Target, an EthD domain-containing protein from Myxococcia (possibly a single domain of it): MLAYVFWHWPSEDVATDRYVERLIAFHRTMTASPCPGFHGSEVFAVEGDPWPEASAARGRLYEDWYFVDDFTAVGVLNEAAVTLARKDPHDAVATLAAGGAGGIYRRMTAGPIGEQVSWFAKPSGVTYQELFARMPAGSALWMRQMVLGPAPEFRLAGPPPAGIKARAVRVRSLHRSEI

Starting minibinder, 69 residues: MELDRSKLSLVNLAVKGKAIFVVASERRPDGKYYYVIEFPDQDDLFNSHLVAGPLTREEAFAKKAELAA

The predicted pose of the binder on its target:
Amino acid sequence: MLAYVFWHWPSEDVATDRYVERLIAFHRTMTASPCPGFHGSEVFAVEGDPWPEASAARGRLYEDWYFVDDFTAVGVLNEAAVTLARKDPHDAVATLAAGGAGGIYRRMTAGPIGEQVSWFAKPSGVTYQELFARMPAGSALWMRQMVLGPAPEFRLAGPPPAGIKARAVRVRSLHRSEI
Amino acid sequence: MELDRSKLSLVNLAVKGKAIFVVASERRPDGKYYYVIEFPDQDDLFNSHLVAGPLTREEAFAKKAELAA
Repeated sequence: MLAYVFWHWPSEDVATDRYVERLIAFHRTMTASPCPGFHGSEVFAVEGDPWPEASAARGRLYEDWYFVDDFTAVGVLNEAAVTLARKDPHDAVATLAAGGAGGIYRRMTAGPIGEQVSWFAKPSGVTYQELFARMPAGSALWMRQMVLGPAPEFRLAGPPPAGIKARAVRVRSLHRSEI
Repeated sequence: MELDRSKLSLVNLAVKGKAIFVVASERRPDGKYYYVIEFPDQDDLFNSHLVAGPLTREEAFAKKAELAA
């Protein structure tokens, strides 16, 4: 399971309720006309900064999760989002954005995405195998792929394991859809 | 060659066989710049190289399409 994760924020002069309304409308079109390998999406309002430069959002950071089978499905999703009945709803929110950043995450440990989350890098001197063995059971762990995107390598639902420095944030679900 | 990937945003990708061709963007004070990165084997994502960039968005998407054709 992979997720395309996209962070974005509205332009300064855009009302929050207008931005969120258009954002949810776009996500509904993605579910109403699903592309191959797409399983659904979820939209969060983020409280806190998953990385230092996320402060550019000035407290209006949104985090979109698009759940897909594999890298081929990410490519299909990227093209589908701007075609057919999805294009106008996509553009209706994208033109209101001041910025955004995207990355791909792999599910390493299954579980709920969570509402309190920890973002962290792998500690130096620790192998990936050792790190994974230290993760709490039943807590969702996602790993950044391709070293692309501004957010840290790992996202854990819940508090970080002991001895790991993390950025803790809260997320509030605004919309969830599954196919 | 001295591209800090942690400052890049993943914009789009295409798969051809085991290879993945990625369009990534970099936000600078003077605008957005785009790059094409090849990952020759999706089972080894630590191995990659810059194919093209800085480019415009249209040039980067065209290059990705050419490579994945």

The site spanned a target strand (Ala101 to Ile104) with nearby Tyr4, a helical stretch (Phe71 to Glu79), and a largely hydrophobic loop (Gln145 to Pro150). The binder's first strand hydrogen-bonded to target Gly102 and continued toward the helix, while its second and third strands rested against target Met146. All structures came from modelling, and the effects on binding were computed from them rather than measured.

## Variant 1: position 22

Tryptophan went in place of Val22, a second-strand binder residue that touched target Met146. The variant was predicted to bind worse than the parent sequence, meaning the best design so far. The indole lay against target Leu148 instead, and binder Ser9 lost its contacts with target Ala101 and Gly102. The bulky ring probably displaced the neighboring first strand.

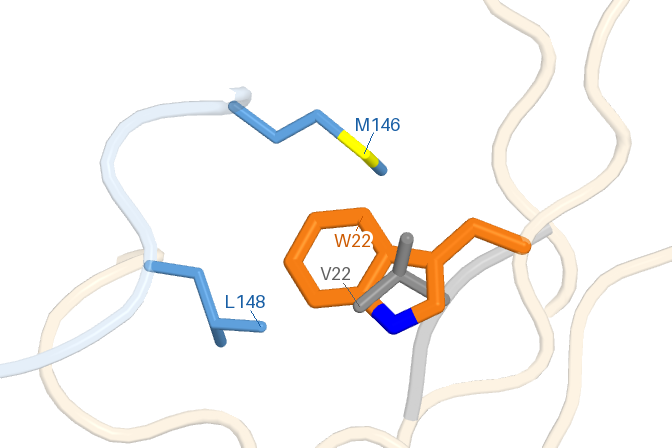
Tryptophan (orange) in place of binder Val22 (gray), with target Met146 and Leu148 (blue). Throughout, dashed lines are the polar contacts of just the one model drawn; the discussion ignores those that don't recur across predictions.

## Variant 2: positions 11 and 22

The binder received isoleucine in place of Val11, which grazed target Asn78 from the first strand, and phenylalanine in place of Val22, beside target Met146. Predicted affinity was far lower. The phenylalanine reached target Ile104, Met146 and Leu148, but binder Ser9 and Leu10 lost their hydrogen bonds to target Gly102. Crowding at position 22 was again plausible, although the two substitutions were not separated.

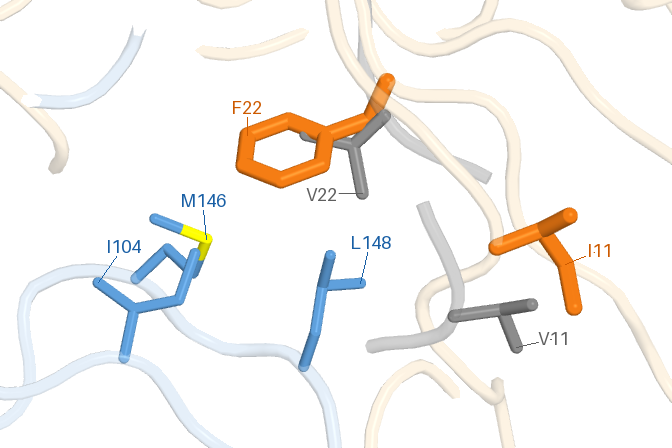
Phenylalanine in place of Val22 and isoleucine in place of Val11, with target Ile104, Met146 and Leu148.

## Variant 3: positions 6 and 13

This variant had tyrosine in place of Ser6, a loop residue skimming target Val147, Gly149 and Pro150, and histidine in place of Leu13, a first-strand residue seated against target Phe71, Val74 and Gly75. It was strongly disfavored by the calculation. No reliable pose emerged, so contacts could not explain the result, though a polar imidazole may have been ill suited to the leucine's hydrophobic patch.

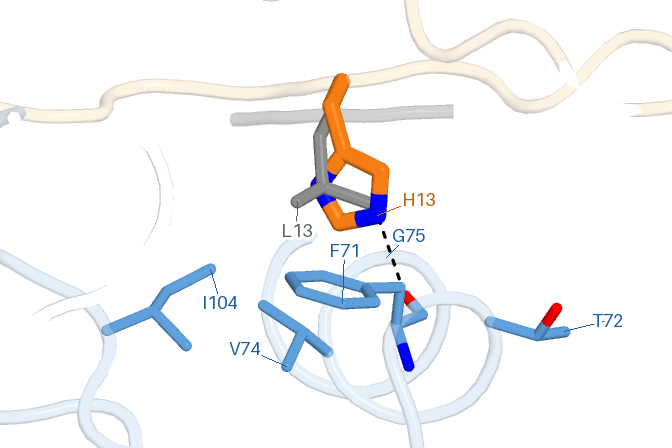
Histidine in place of Leu13, with target Phe71, Val74 and Gly75.

## Variant 4: position 10

Glutamate was put in place of Leu10, whose side chain met target Tyr4 and Ile104 from the first strand. The variant underperformed in silico. Although the glutamate formed a salt bridge with target Arg144, it gave up the packing against target Tyr4 and the backbone hydrogen bond to target Gly102. The ion pair probably could not repay those losses and the cost of burying a charge.

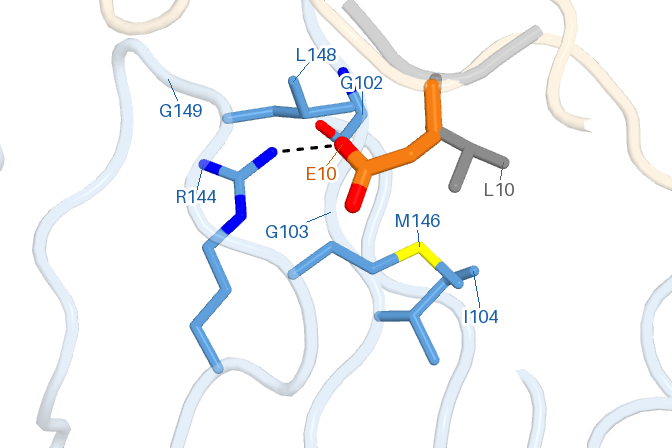
Glutamate in place of Leu10, with target Gly102, Ile104, Arg144 and Leu148.

## Variant 5: position 12

The first strand took glutamate in place of Asn12, which touched target Asn78 and hydrogen-bonded to target Glu79. Predicted affinity was essentially unchanged, and the parent sequence was kept. That hydrogen bond disappeared, as expected between two carboxylates, but a new one from the backbone of binder Leu13 to target Asn78 may have compensated.

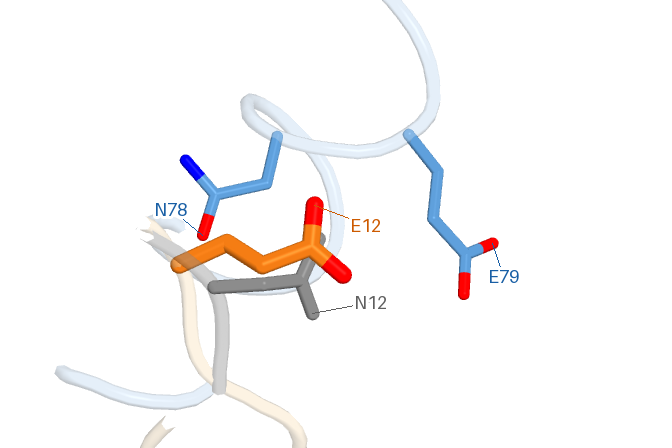
Glutamate in place of Asn12, with target Asn78 and Glu79.

## Variant 6: positions 20 and 39

Threonine in place of Ile20 was paired with methionine in place of Phe39, on the binder's second and third strands. Both original residues touched target Met146, and the isoleucine also met target Phe71. The calculation disfavored the pair. The methionine reached both target residues, but the threonine kept only Phe71. A smaller, polar side chain may have covered the patch less well, though either substitution could have been responsible.

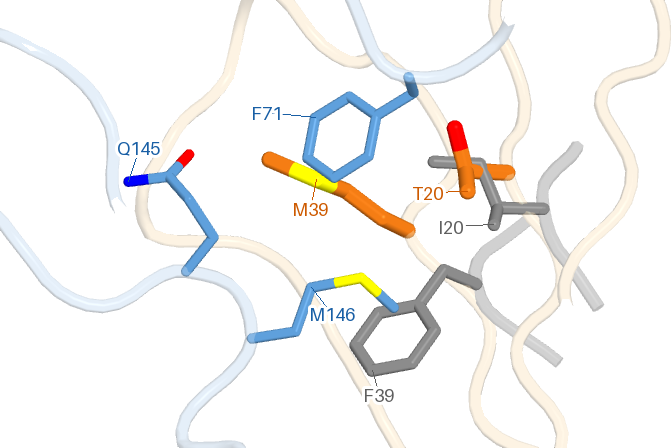
Threonine in place of Ile20 and methionine in place of Phe39, with target Phe71, Gln145 and Met146.

## Variant 7: positions 8 and 64

Isoleucine went in place of Leu8, a loop residue against target Leu148, and arginine in place of Lys64, a helix residue salt-bridged to target Glu79. The variant performed about the same in silico and was not carried forward. Both new residues kept their predecessors' contacts, consistent with their similar chemistry.

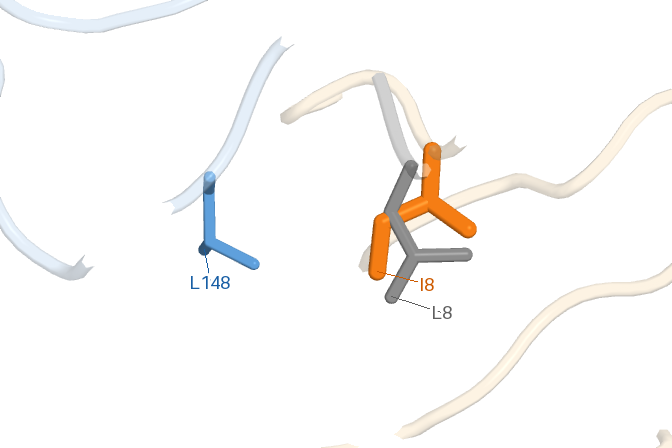
Isoleucine in place of Leu8, with target Leu148.

## Variant 8: position 61

The binder's helix received glutamine in place of Phe61, which only brushed target Glu79. Predicted binding hardly moved, so the parent sequence stayed. The glutamine made no lasting target contact, suggesting that the ring had contributed little. Hydrogen bonds to target Tyr4 and Glu79 were lost elsewhere without evident cost.

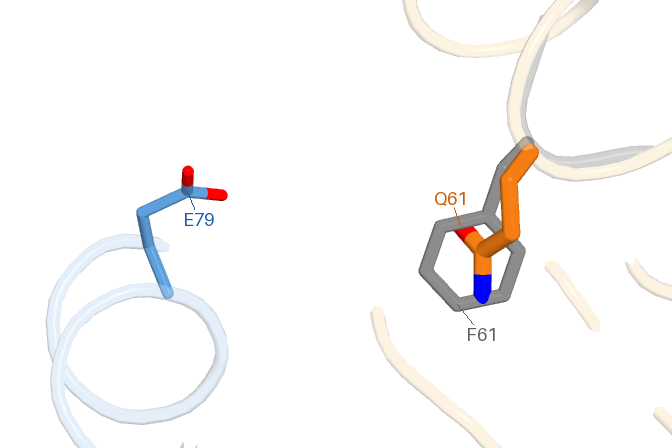
Glutamine in place of Phe61, with target Glu79.

## Variant 9: position 12

Tyrosine was tried in place of Asn12, the neighbor of target Asn78 and hydrogen-bond partner of target Glu79. This variant was predicted to bind better and became the parent sequence. The ring lay against target Glu79, and binder Arg5 gained a backbone hydrogen bond with target Gly149. Broader packing on the helix may have outweighed the first strand's lost contacts with target Tyr4, Ala101 and Gly102.

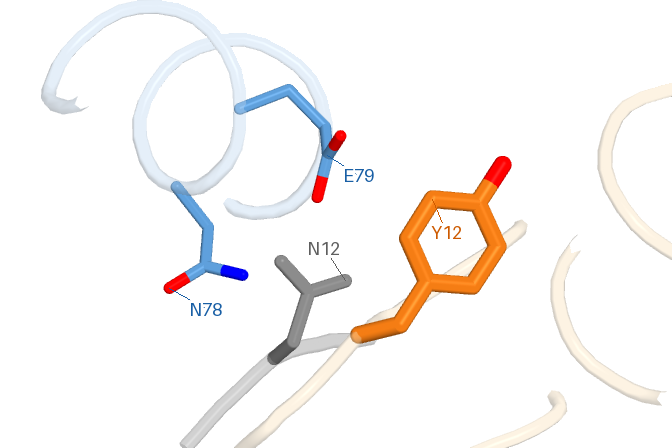
Tyrosine in place of Asn12, with target Asn78 and Glu79.

## Variant 10: position 5

The binder's N-terminal loop took tyrosine in place of Arg5, which now touched target Val147 and bonded through its backbone to target Gly149. Predicted affinity was lower. The tyrosine kept the packing but not the hydrogen bond, and binder Ile20 came away from target Met146, suggesting a looser fit along the target loop.

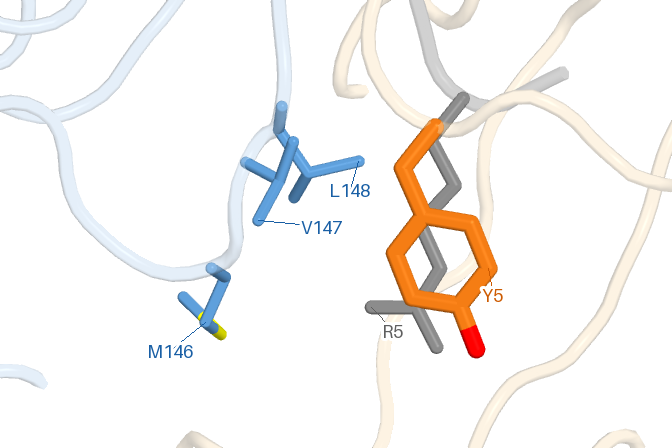
Tyrosine in place of Arg5, with target Met146, Val147 and Leu148.

## Variant 11: positions 5 and 61

Tyrosine in place of Arg5, beside target Val147 and Gly149, was combined with methionine in place of Phe61, which had no persistent target contact. The combination outperformed the parent sequence in silico, and both substitutions were carried forward. The methionine reached target Glu79, while the tyrosine touched target Val147 and Leu148 and retained the Gly149 bond. Binder Ser9 and Leu10 recovered the contacts lost in variant 9. Methionine thus helped when Tyr5 was present, perhaps by reseating the binder, but it was never tested alone.

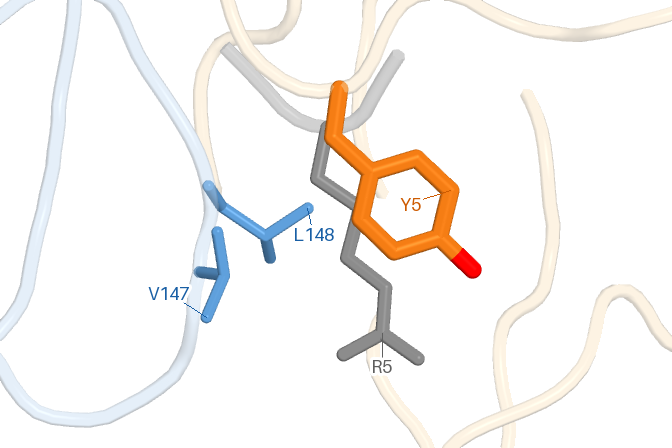
Tyrosine in place of Arg5, with target Val147 and Leu148.

## Variant 12: position 22

Isoleucine in place of Val22 added one carbon to the binder side chain facing target Met146. The variant was predicted to bind far worse. Modelling gave no dependable pose to inspect, but together with the aromatic substitutions here, the result suggested little room for anything larger than valine.

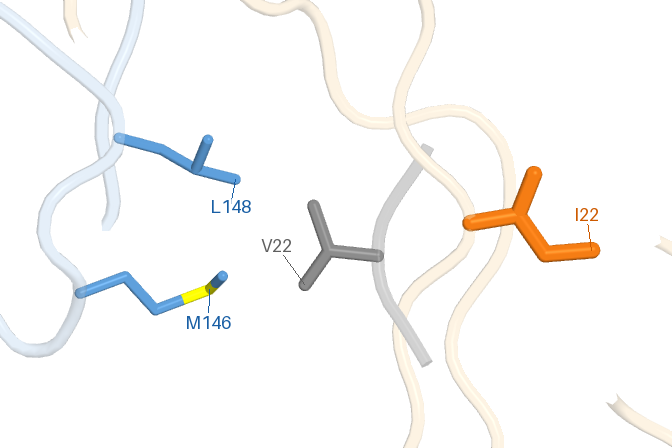
Isoleucine in place of Val22, with target Met146 and Leu148.

## Variant 13: positions 13 and 15

The first strand received glutamine in place of Leu13 and isoleucine in place of Val15. Both old residues touched target Phe71, and the leucine also covered target Gly75. The variant underperformed by a wide margin in silico. The glutamine traded that packing for a hydrogen bond to the target Phe71 backbone and contact with target Val74, while the isoleucine added target Thr72. As in variant 3, polarity at position 13 was a likely cause, though neither variant isolated it.

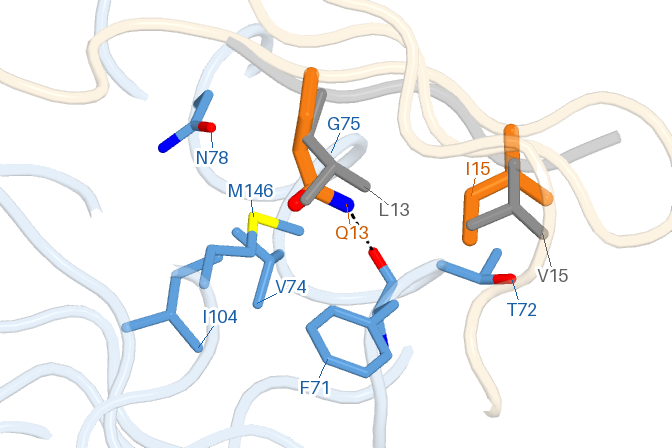
Glutamine in place of Leu13 and isoleucine in place of Val15, with target Phe71, Thr72, Val74 and Gly75.

## Variant 14: position 46

Alanine went in place of Phe46, a binder loop residue resting on target Tyr128. The calculation showed no clear preference, and the parent sequence was retained. The aromatic contact vanished with no other changes, so it was probably dispensable.

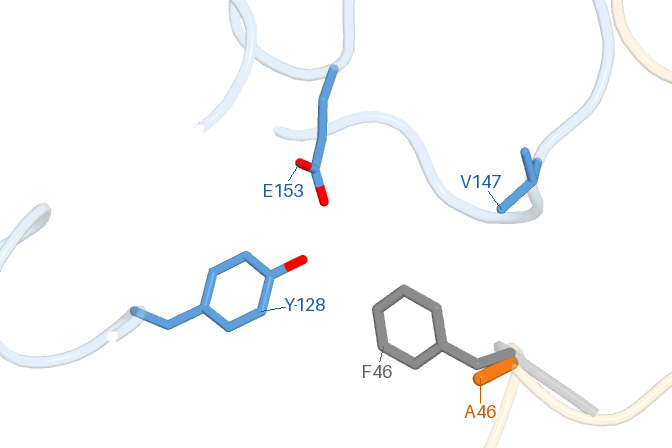
Alanine in place of Phe46, with target Tyr128, Val147 and Glu153.

## Variant 15: position 12

Tryptophan was put in place of Tyr12, which by then lay against target Asn78 and Glu79. Predicted affinity fell. The indole kept only Glu79, binder Tyr5 left target Leu148, and binder Ser9 lost target Ala101 and Gly102. Despite some new contacts with the target loop, the larger ring probably shifted the first strand unfavorably.

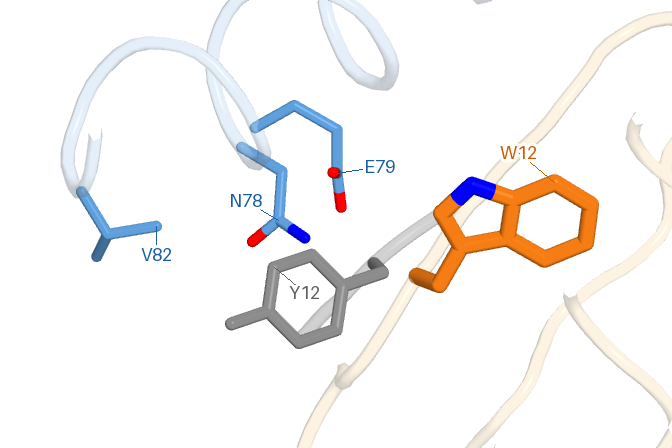
Tryptophan in place of Tyr12, with target Asn78, Glu79 and Val82.

## Resulting design and target preferences

The best design overall was variant 11: MELDYSKLSLVYLAVKGKAIFVVASERRPDGKYYYVIEFPDQDDLFNSHLVAGPLTREEAMAKKAELAA

It carried tyrosine in place of both Arg5 and Asn12, and methionine in place of Phe61. Its interface was modelled with confidence, and it was predicted to bind far better than the starting design.

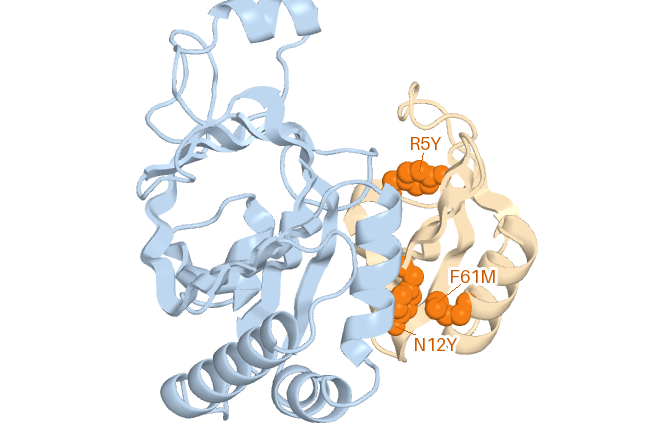
The final complex, with the target pale blue, the binder pale orange and the substituted side chains as orange spheres.

The predictions favored a binder whose first strand hydrogen-bonded to target Gly102, with hydrophobic side chains along it: Leu10 against target Tyr4 and Ile104, and Leu13 against target Phe71 and Gly75. Binder Ile20, Phe39 and a compact Val22 covered target Met146. Near target Glu79, tyrosine was preferred at binder position 12, and the salt bridge from position 64 accepted lysine or arginine. Binder Tyr5 was favored only alongside Met61, while Phe46 mattered little.

The calculations argued against enlarging Val22, or using glutamate at position 10 or tryptophan at position 12. Less certainly, because the evidence came from paired substitutions, they also disfavored polar side chains at positions 13 and 20.